# Tuning a minibinder against a Bradymonadales cell surface protein

The target is a cell surface protein from Bradymonadales, or possibly one domain of it.

Target sequence: MKIALGVAIGGLGLSACVEDPEPARTALPYATGVEHFSPGPGAGWGAAHFPELVLGPPQGALNSAAAAGRDEVLSLGAGGEIVLSFEGLIMDGPGADFVVFENPFWIRNDPTQVWYELGEVSVSQDGESWHTFPCAAGGGEQPGQWPGCAGWSPTRVYDAEAMLPLDPAQTGGDAFDLADLGLEWARYVRVRDLLDDGNSTLDNVGFDLDAVGVVHSEAPPSEEK

Starting minibinder, 63 residues: GELKLTKEDRKDLKDLKRILREADVEEVLYSKEYQEQFNKVETAEDLLSVMKKIAKEKLGIDV

Predicted starting complex, target first:
């Protein structure tokens, strides 16, 4: 069962300057900017709604198990990558510090049977030196787990009433802990589609990014109420 | 029981996703109707039956 529809996909690379840190302010729990996007082969889904569809909270329909619309997720394409920025800093705290949201789902509602497309996640303090979470395509200690990779834990919350502060055990998504990289903070998150994740001989279906949320951010100014 | 997916099964699922996306109907995979059918799958044969049903109903393709 294969139908090929020819689609010409233009590049959507955006260059952005890295600026000095701003004075402390209220940090939003989600990405607020895209520093660049370098789409790979098979990209194009979501391009008409770029960059807004990857900023802010994960988007989807209440009647859907996962986001899939062209206004909800951005396909990176095979080997494509995107760099996201935030209003504040991602800080090292207890447990996970940020979450990558995308659209896997559990076959049979069985967490050991995942329909997934994996992404490599890296962080940077300055936009030039990158620290990468180890991501093994062969999986983690339990079936259906790929610690260090994005793309395997279903998103469980959508819309503006998502649980805040973020708790990855409740929101779903793939959680990352800066302490695993020996970092106390990060400013940028990079997600890169894994070209060879061991599950496809075709390059035309890749990682679909919905959002990136921050669990521990640079503290906003105290609310004196 | 545990559902064991072969490398070929996973390739077929990815090919279906790609075909549905190119036809602008990929969201059907994530719909409540088909997710309920995926949740009833017991064997690889059941999974392929759901995939064939999607292809027939949404694309008019017999596989």
């Amino acid at each position: 069962m294969k139908i090929a529809l020819g689609v010409a996909i233009g590049g959507l690379g955006l260059s952005a300057c890295v600026e000095d840190p701003e004075p402390a302010r209220t940090a939003l729990p989600y990405a607020t900017g895209v520093e660049h996007f370098s789409p790979g082969p098979g990209a194009g889904w979501g391009a008409a709604h770029f960059p807004e569809l990857v900023l802010g909270p994960p988007q989807g329909a209440l009647n859907s198990a996962a986001a899939a619309g062209r206004d909800e997720v951005l396909s990176l394409g095979a080997g494509g990558e995107i760099v996201l920025s935030f209003e504040g800093l991602i800080m090292d705290g207890p447990g996970a510090d940020f979450v990558v949201f995308e659209n896997p789902f559990w076959i049979r509602n069985d967490p050991t049977q995942v329909w997934y497309e994996l992404g490599e996640v890296s962080v940077s303090q300055d936009g030039e030196s990158w620290h990468t979470f180890p991501c093994a395509a062969g999986g983690g200690e339990q079936p259906g787990q790929w610690p260090g990779c994005a793309g395997w834990s279903p998103t469980r919350v959508y819309d503006a009433e998502a649980m805040l502060p973020l708790d990855p055990a409740q929101t779903g998504g793939d959680a990352f802990d800066l302490a695993d990289l020996g970092l106390e903070w990060a400013r940028y998150v990079r997600v890169r589609d894994l070209l060879d994740d061991g599950n496809s001989t075709l390059d035309n279906v890749g990682f679909d990014l919905d959002a990136v949320g921050v669990v521990h951010s640079e503290a906003p100014p105290s609310e004196e109420k | 029981g545990e559902l064991k997916l072969t490398k070929e099964d996973r390739k077929d699922l990815k090919d279906l996703k790609r075909i549905l996306r190119e036809a602008d109907v990929e969201e059907v995979l994530y719909s409540k109707e088909y997710q309920e059918q995926f949740n009833k799958v017991e064997t690889a044969e059941d999974l392929l039956s759901v995939m064939k049903k999607i292809a027939k109903e949404k694309l008019g393709i017999d596989v």

All structures here are computed models, and all binding outcomes are predictions drawn from them, not measurements.

The site is made mostly of loops. The binder's first helix faces target W45, W115 and the acidic E117, D197 and D208. Its second and third helices lie against target A66, A68 and the stretch from N103 to N109, while its loops reach target R70, R108 and Q113. Each round edits the working design, the best so far, beginning with the starting sequence.

## 1. L13->P/A23->E

If L13->P/A23->E is engineered into the binder, the target is predicted to find it a looser partner. Binder L13, in helix 1, rests against target W115, while binder A23 has no stable contact. The variant cannot be placed reliably on the target, but proline probably both removes hydrophobic contact and distorts the helix.

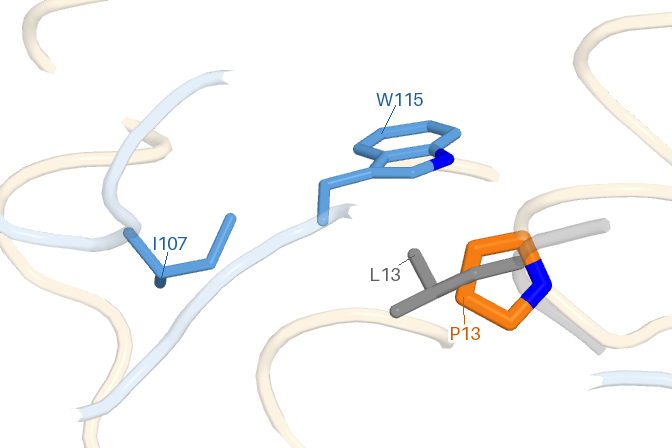
Binder L13->P near target I107 and W115, with the old side chain gray, the new one orange and target residues blue. Only one of the repeated predictions is pictured each time, with dashes for its possible hydrogen bonds; the description keeps to bonds found in a majority of the models.

## 2. R21->H/E22->M

The predicted outcome of R21->H/E22->M is a loss of binding. In helix 1, R21 lies against target W45 and forms a salt bridge with target D208; its neighbor E22 only grazes target N204. The new binding geometry is uncertain, though a shorter, mostly neutral histidine is unlikely to keep that bridge.

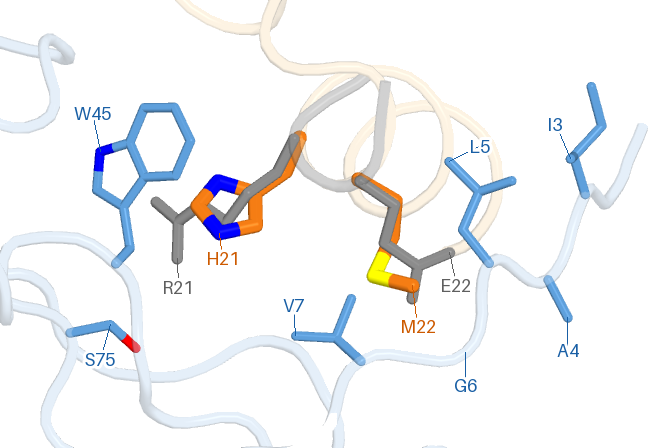
Binder R21->H/E22->M laid onto the earlier pose, with target W45, S75 and I3 through V7.

## 3. L3->P/Y30->W

Consider L3->P/Y30->W. Relative to the working design, predicted affinity is lowered. Binder L3 contacts target R108 and Q113, and its backbone hydrogen-bonds to the latter. Binder Y30, in helix 2, sits among target A66, A68, N103 and F105. Proline may disturb the backbone bond, and tryptophan may be too bulky, but the model is too uncertain to say.

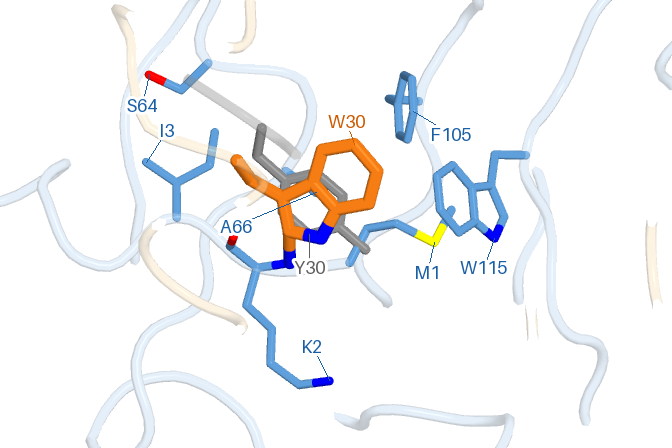
Binder Y30->W near target S64, A66, F105 and W115.

## 4. L13->R/Y30->R

Following L13->R/Y30->R, the binder is expected to bind less tightly. Both edits put a charge where an uncharged side chain met an aromatic ring, target W115 for binder L13 and target F105 for binder Y30. No dependable arrangement emerges; the cost of burying charge is a plausible cause.

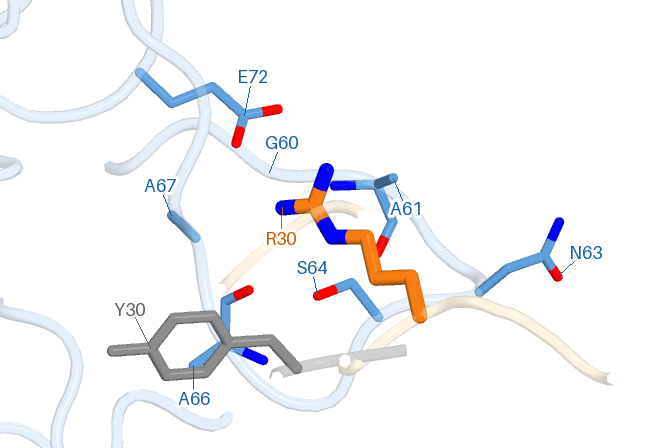
Binder Y30->R laid onto the earlier pose, near target S64, A66, A67 and E72.

## 5. E22->W/E27->Q

With E22->W/E27->Q, the binder's modelled hold on the target loosens. Binder E22 and E27 only brush target N204 and A68, respectively, and the variant's placement is unresolved. These contacts do not explain the loss.

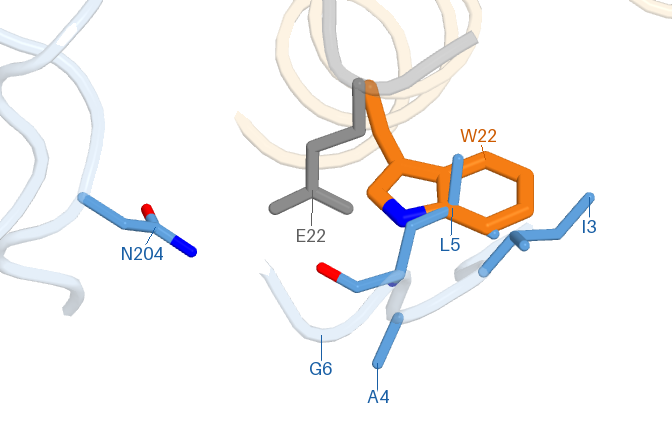
Binder E22->W laid onto the earlier pose, with target N204 and I3 through G6.

## 6. K7->V/R21->K

If we introduce K7->V/R21->K, we see looser predicted binding. Binder K7, in helix 1, scarcely reaches target G198. Lysine at 21 keeps the charge facing target D208 but lacks arginine's flat guanidinium group, which suits both a carboxylate and the ring of target W45. Valine is also a weaker helix former, so either edit could matter, and the new contacts are uncertain.

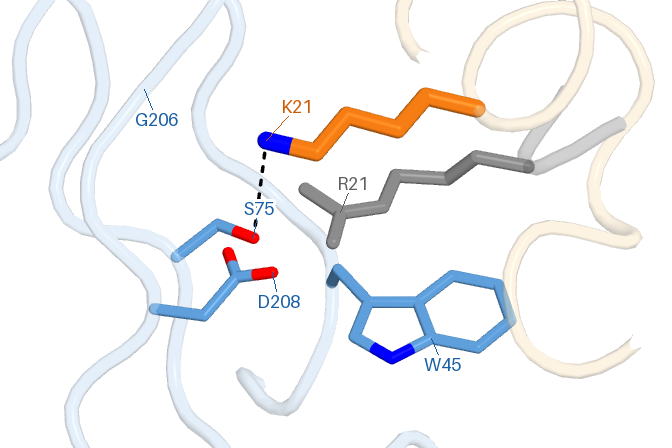
Binder R21->K near target W45, S75, G206 and D208.

## 7. R18->M/A23->L

With R18->M/A23->L built in, the target is expected to find the binder a looser partner. Binder R18, in helix 1, touches target V205 and hydrogen-bonds to target N204, whereas binder A23 has no regular partner. Without a reliable model of the variant, we cannot assign the loss to that hydrogen bond or to the added bulk at 23.

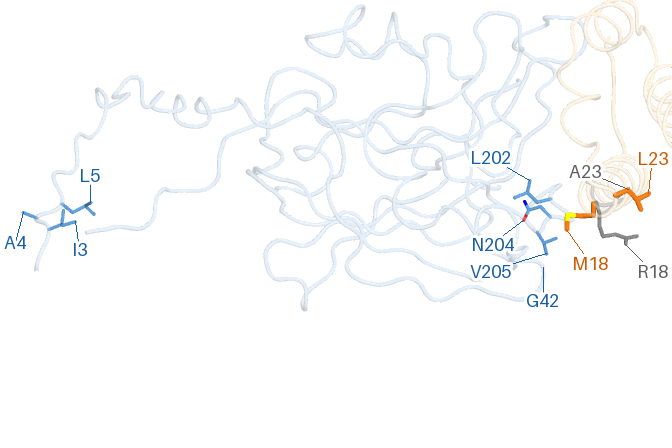
Binder R18->M/A23->L with target G42, L202, N204 and V205.

## 8. L5->V/L13->Y

The computed outcome of L5->V/L13->Y is a loss of binding. Binder loop residue L5 lightly touches target I107 and Q113, and the variant has no trustworthy placement. Proline, arginine and tyrosine at binder position 13 have now all accompanied losses. Leucine may fit target W115 particularly well, although none of these replacements comes alone.

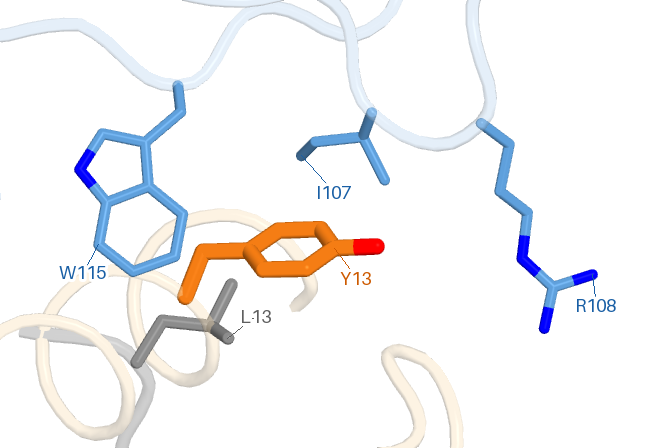
Binder L13->Y near target I107, R108 and W115.

## 9. D24->L/Y30->W

Consider D24->L/Y30->W: predicted affinity falls below that of the working design. Binder D24, in the loop after helix 1, forms a salt bridge with target R70 that leucine cannot make. Tryptophan may again crowd the surface around target F105. Both are inferences, since the new complex is poorly defined.

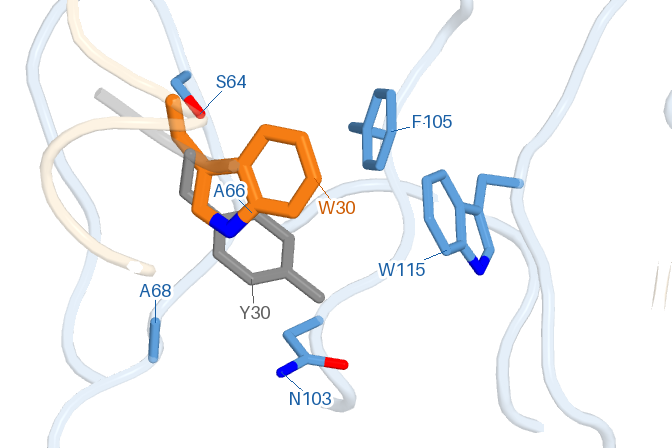
Binder Y30->W near target A66, A68, N103 and F105.

## 10. R21->Q

Following R21->Q, the binder is predicted to bind less tightly. This single edit isolates position 21. Although the variant's contacts are unresolved, neutral glutamine cannot form a salt bridge with target D208 and offers target W45 less surface. Taken with the histidine and lysine rounds, this suggests that both the charge and the shape of arginine count.

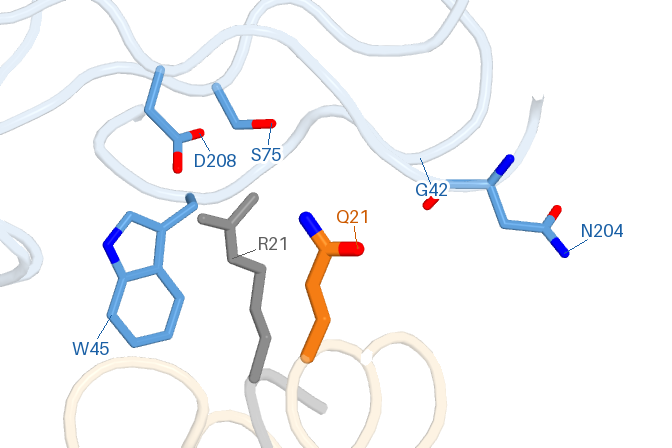
Binder R21->Q near target W45, S75, N204 and D208.

## 11. L3->A/R21->P

With L3->A/R21->P, the predicted hold loosens. Alanine trims the side chain that met target R108 and Q113, while proline gives up the bridge to target D208 and may bend helix 1. No convincing bound arrangement results, and the starting sequence remains the working design.

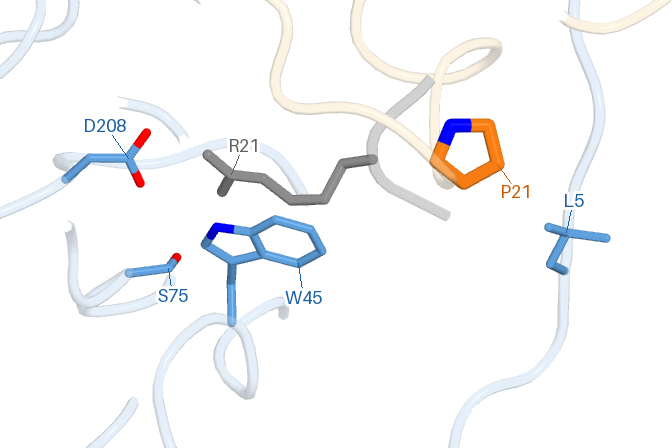
Binder R21->P laid onto the earlier pose, near target W45, S75 and D208.

## 12. E2->P/F38->I

If we introduce E2->P/F38->I, we see tighter predicted binding. Binder E2 skims target R108 and Q113, and proline extends that light contact to target D110 and T112. In helix 3, F38 lay against target F105 and shared a backbone hydrogen bond with target R108; isoleucine here only grazes target I107 and R108. Binder V41 gains contact with target R108.

These contacts do not clearly explain the gain, though proline may stiffen the opening loop. Both edits are carried forward.

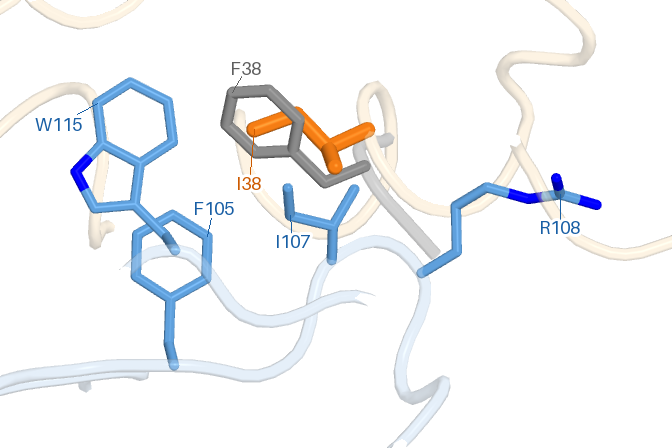
Binder F38->I near target F105, I107, R108 and W115.

## 13. E26->Y/L47->F

If E26->Y/L47->F is engineered in, the target is predicted to find the binder a far tighter partner. In helix 2, E26 held a negative charge near target D208; tyrosine removes it and hydrogen-bonds to target W115. In helix 4, L47 reached only target I107, whereas phenylanaline also meets target F105 and W115.

Elsewhere, binder L3 gains target I107, and binder Y30 gains a hydrogen bond to the backbone of target N103. Binder K17 loses its packing with target W115, and binder V41 its packing and backbone bond with target R108. Less repulsion and fuller hydrophobic contact probably outweigh those losses, though the edits cannot be credited separately. Both join the working design.

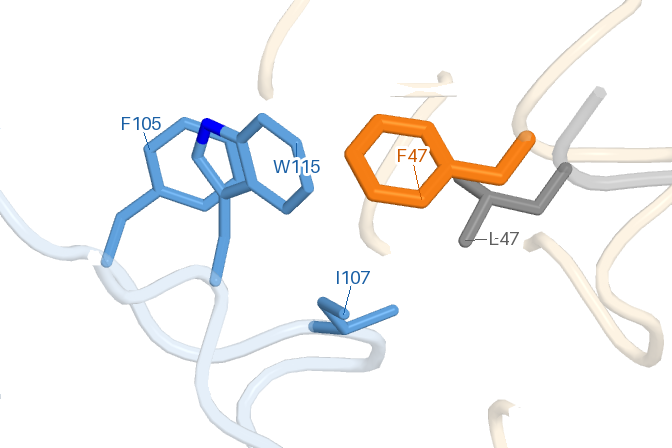
Binder L47->F near target F105, I107 and W115.

## 14. D24->M

The predicted outcome of D24->M is a large loss of binding. Methionine lies against target W45 and R70, but the salt bridge to that arginine is gone. Nonpolar contact appears to be a poor substitute for this charge pair, in keeping with the leucine of round 9. The working design keeps D24.

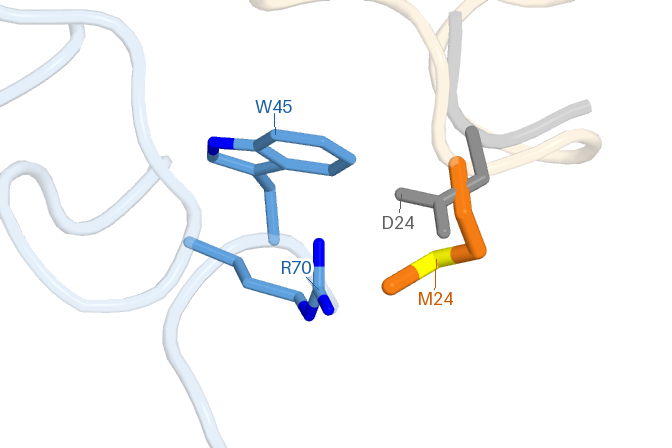
Binder D24->M near target W45 and R70.

## 15. Y30->R/V41->P

Consider Y30->R/V41->P. Relative to the working design, computed affinity is sharply lowered. Binder Y30 both nestles among target A66, A68, N103 and F105 and hydrogen-bonds to the target backbone, a fit arginine is unlikely to reproduce. Binder V41 only brushes target I107 and R108, but proline could reshape its loop. The variant cannot be positioned with confidence, and neither edit is kept.

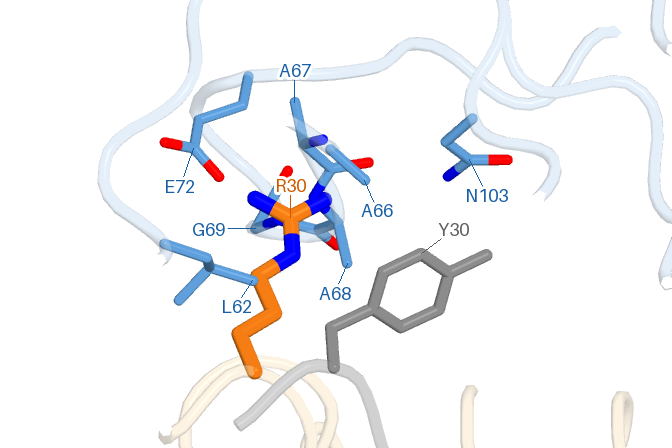
Binder Y30->R laid onto the earlier pose, near target A66, A68, E72 and N103.

## 16. R18->A

Following R18->A, the binder is expected to bind more tightly. In the working design, R18 no longer holds the stable contacts it had at the start. Alanine settles against target L202, binder K14 gains contact with target G198, and binder D15 and E22 gain hydrogen bonds to target S200 and N204, respectively.

A small, helix-favoring residue may let helix 1 sit better against this target loop. The longer methionine of round 7 may not allow that, though it came with another edit and in an earlier design. Alanine is carried forward.

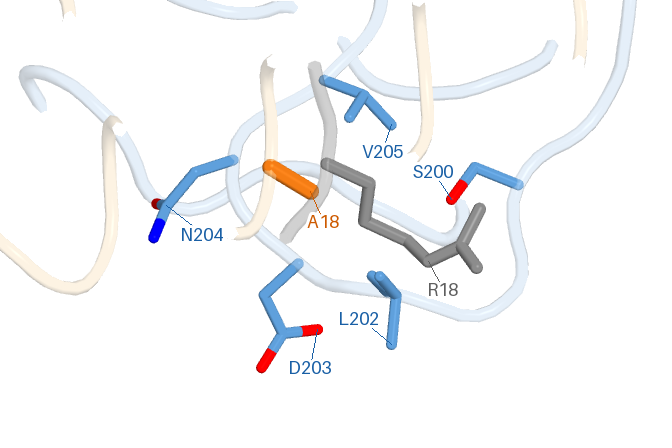
Binder R18->A near target S200, L202, N204 and V205.

## 17. L3->Y/K14->H

With L3->Y/K14->H, the modelled hold loosens greatly. Tyrosine preserves the contacts of binder L3 with target I107 and Q113. Binder K14, in helix 1, by now forms a salt bridge with target E117 and a hydrogen bond to the backbone of target G198. Histidine trades these for hydrogen bonds to target E117 and N199 and contact with target W115.

Binder E27 also meets target W45 and escapes the like charge of target E72, while binder V41 loses its packing with target I107. The missing salt bridge is a likely cause, although the edits are not separated. Neither is kept.

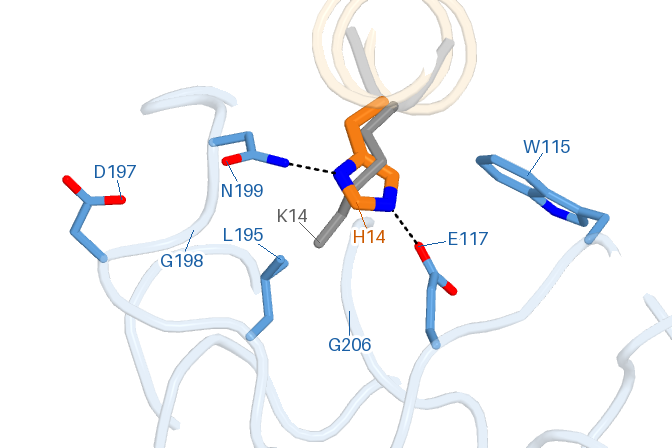
Binder K14->H near target W115, E117, G198 and N199.

## What this target wants from a binder

The best design overall carries E2->P/R18->A/E26->Y/F38->I/L47->F. It is predicted to bind far better than the start, with a confidently modelled interface.

Final sequence: GPLKLTKEDRKDLKDLKAILREADVYEVLYSKEYQEQINKVETAEDFLSVMKKIAKEKLGIDV

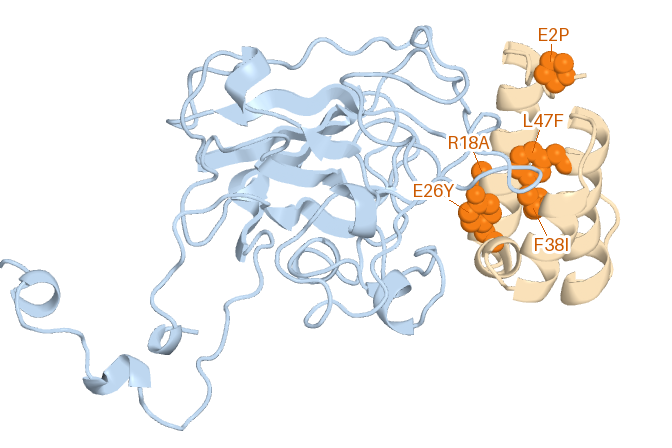
The final complex, with the target pale blue, the binder pale orange and side chains that differ from the start as orange spheres.

The predictions favor matched charges: binder K14 with target E117, binder K17 with target E117 and D208, binder R21 with target D208, and binder D24 with target R70. Single edits support arginine at 21 and aspartate at 24 most directly, while binder K17 is untested.

They also favor hydrophobic cover over target F105, I107 and W115, supplied by binder L3, L13, Y30, I38 and F47. In the final model, binder I38 rests against target F105 and I107 and shares a backbone hydrogen bond with target R108. The largest predicted gain pairs phenylalanine at 47 with a neutral, hydrogen-bonding tyrosine at 26. At binder position 18, a small side chain appears to suit the loop around target L202.

The predictions argue against trading salt bridges for neutral contacts. Less directly, because the edits come in pairs, they disfavor an acid beside target D208, proline within helix 1, and charged or bulkier residues at binder positions 13 and 30.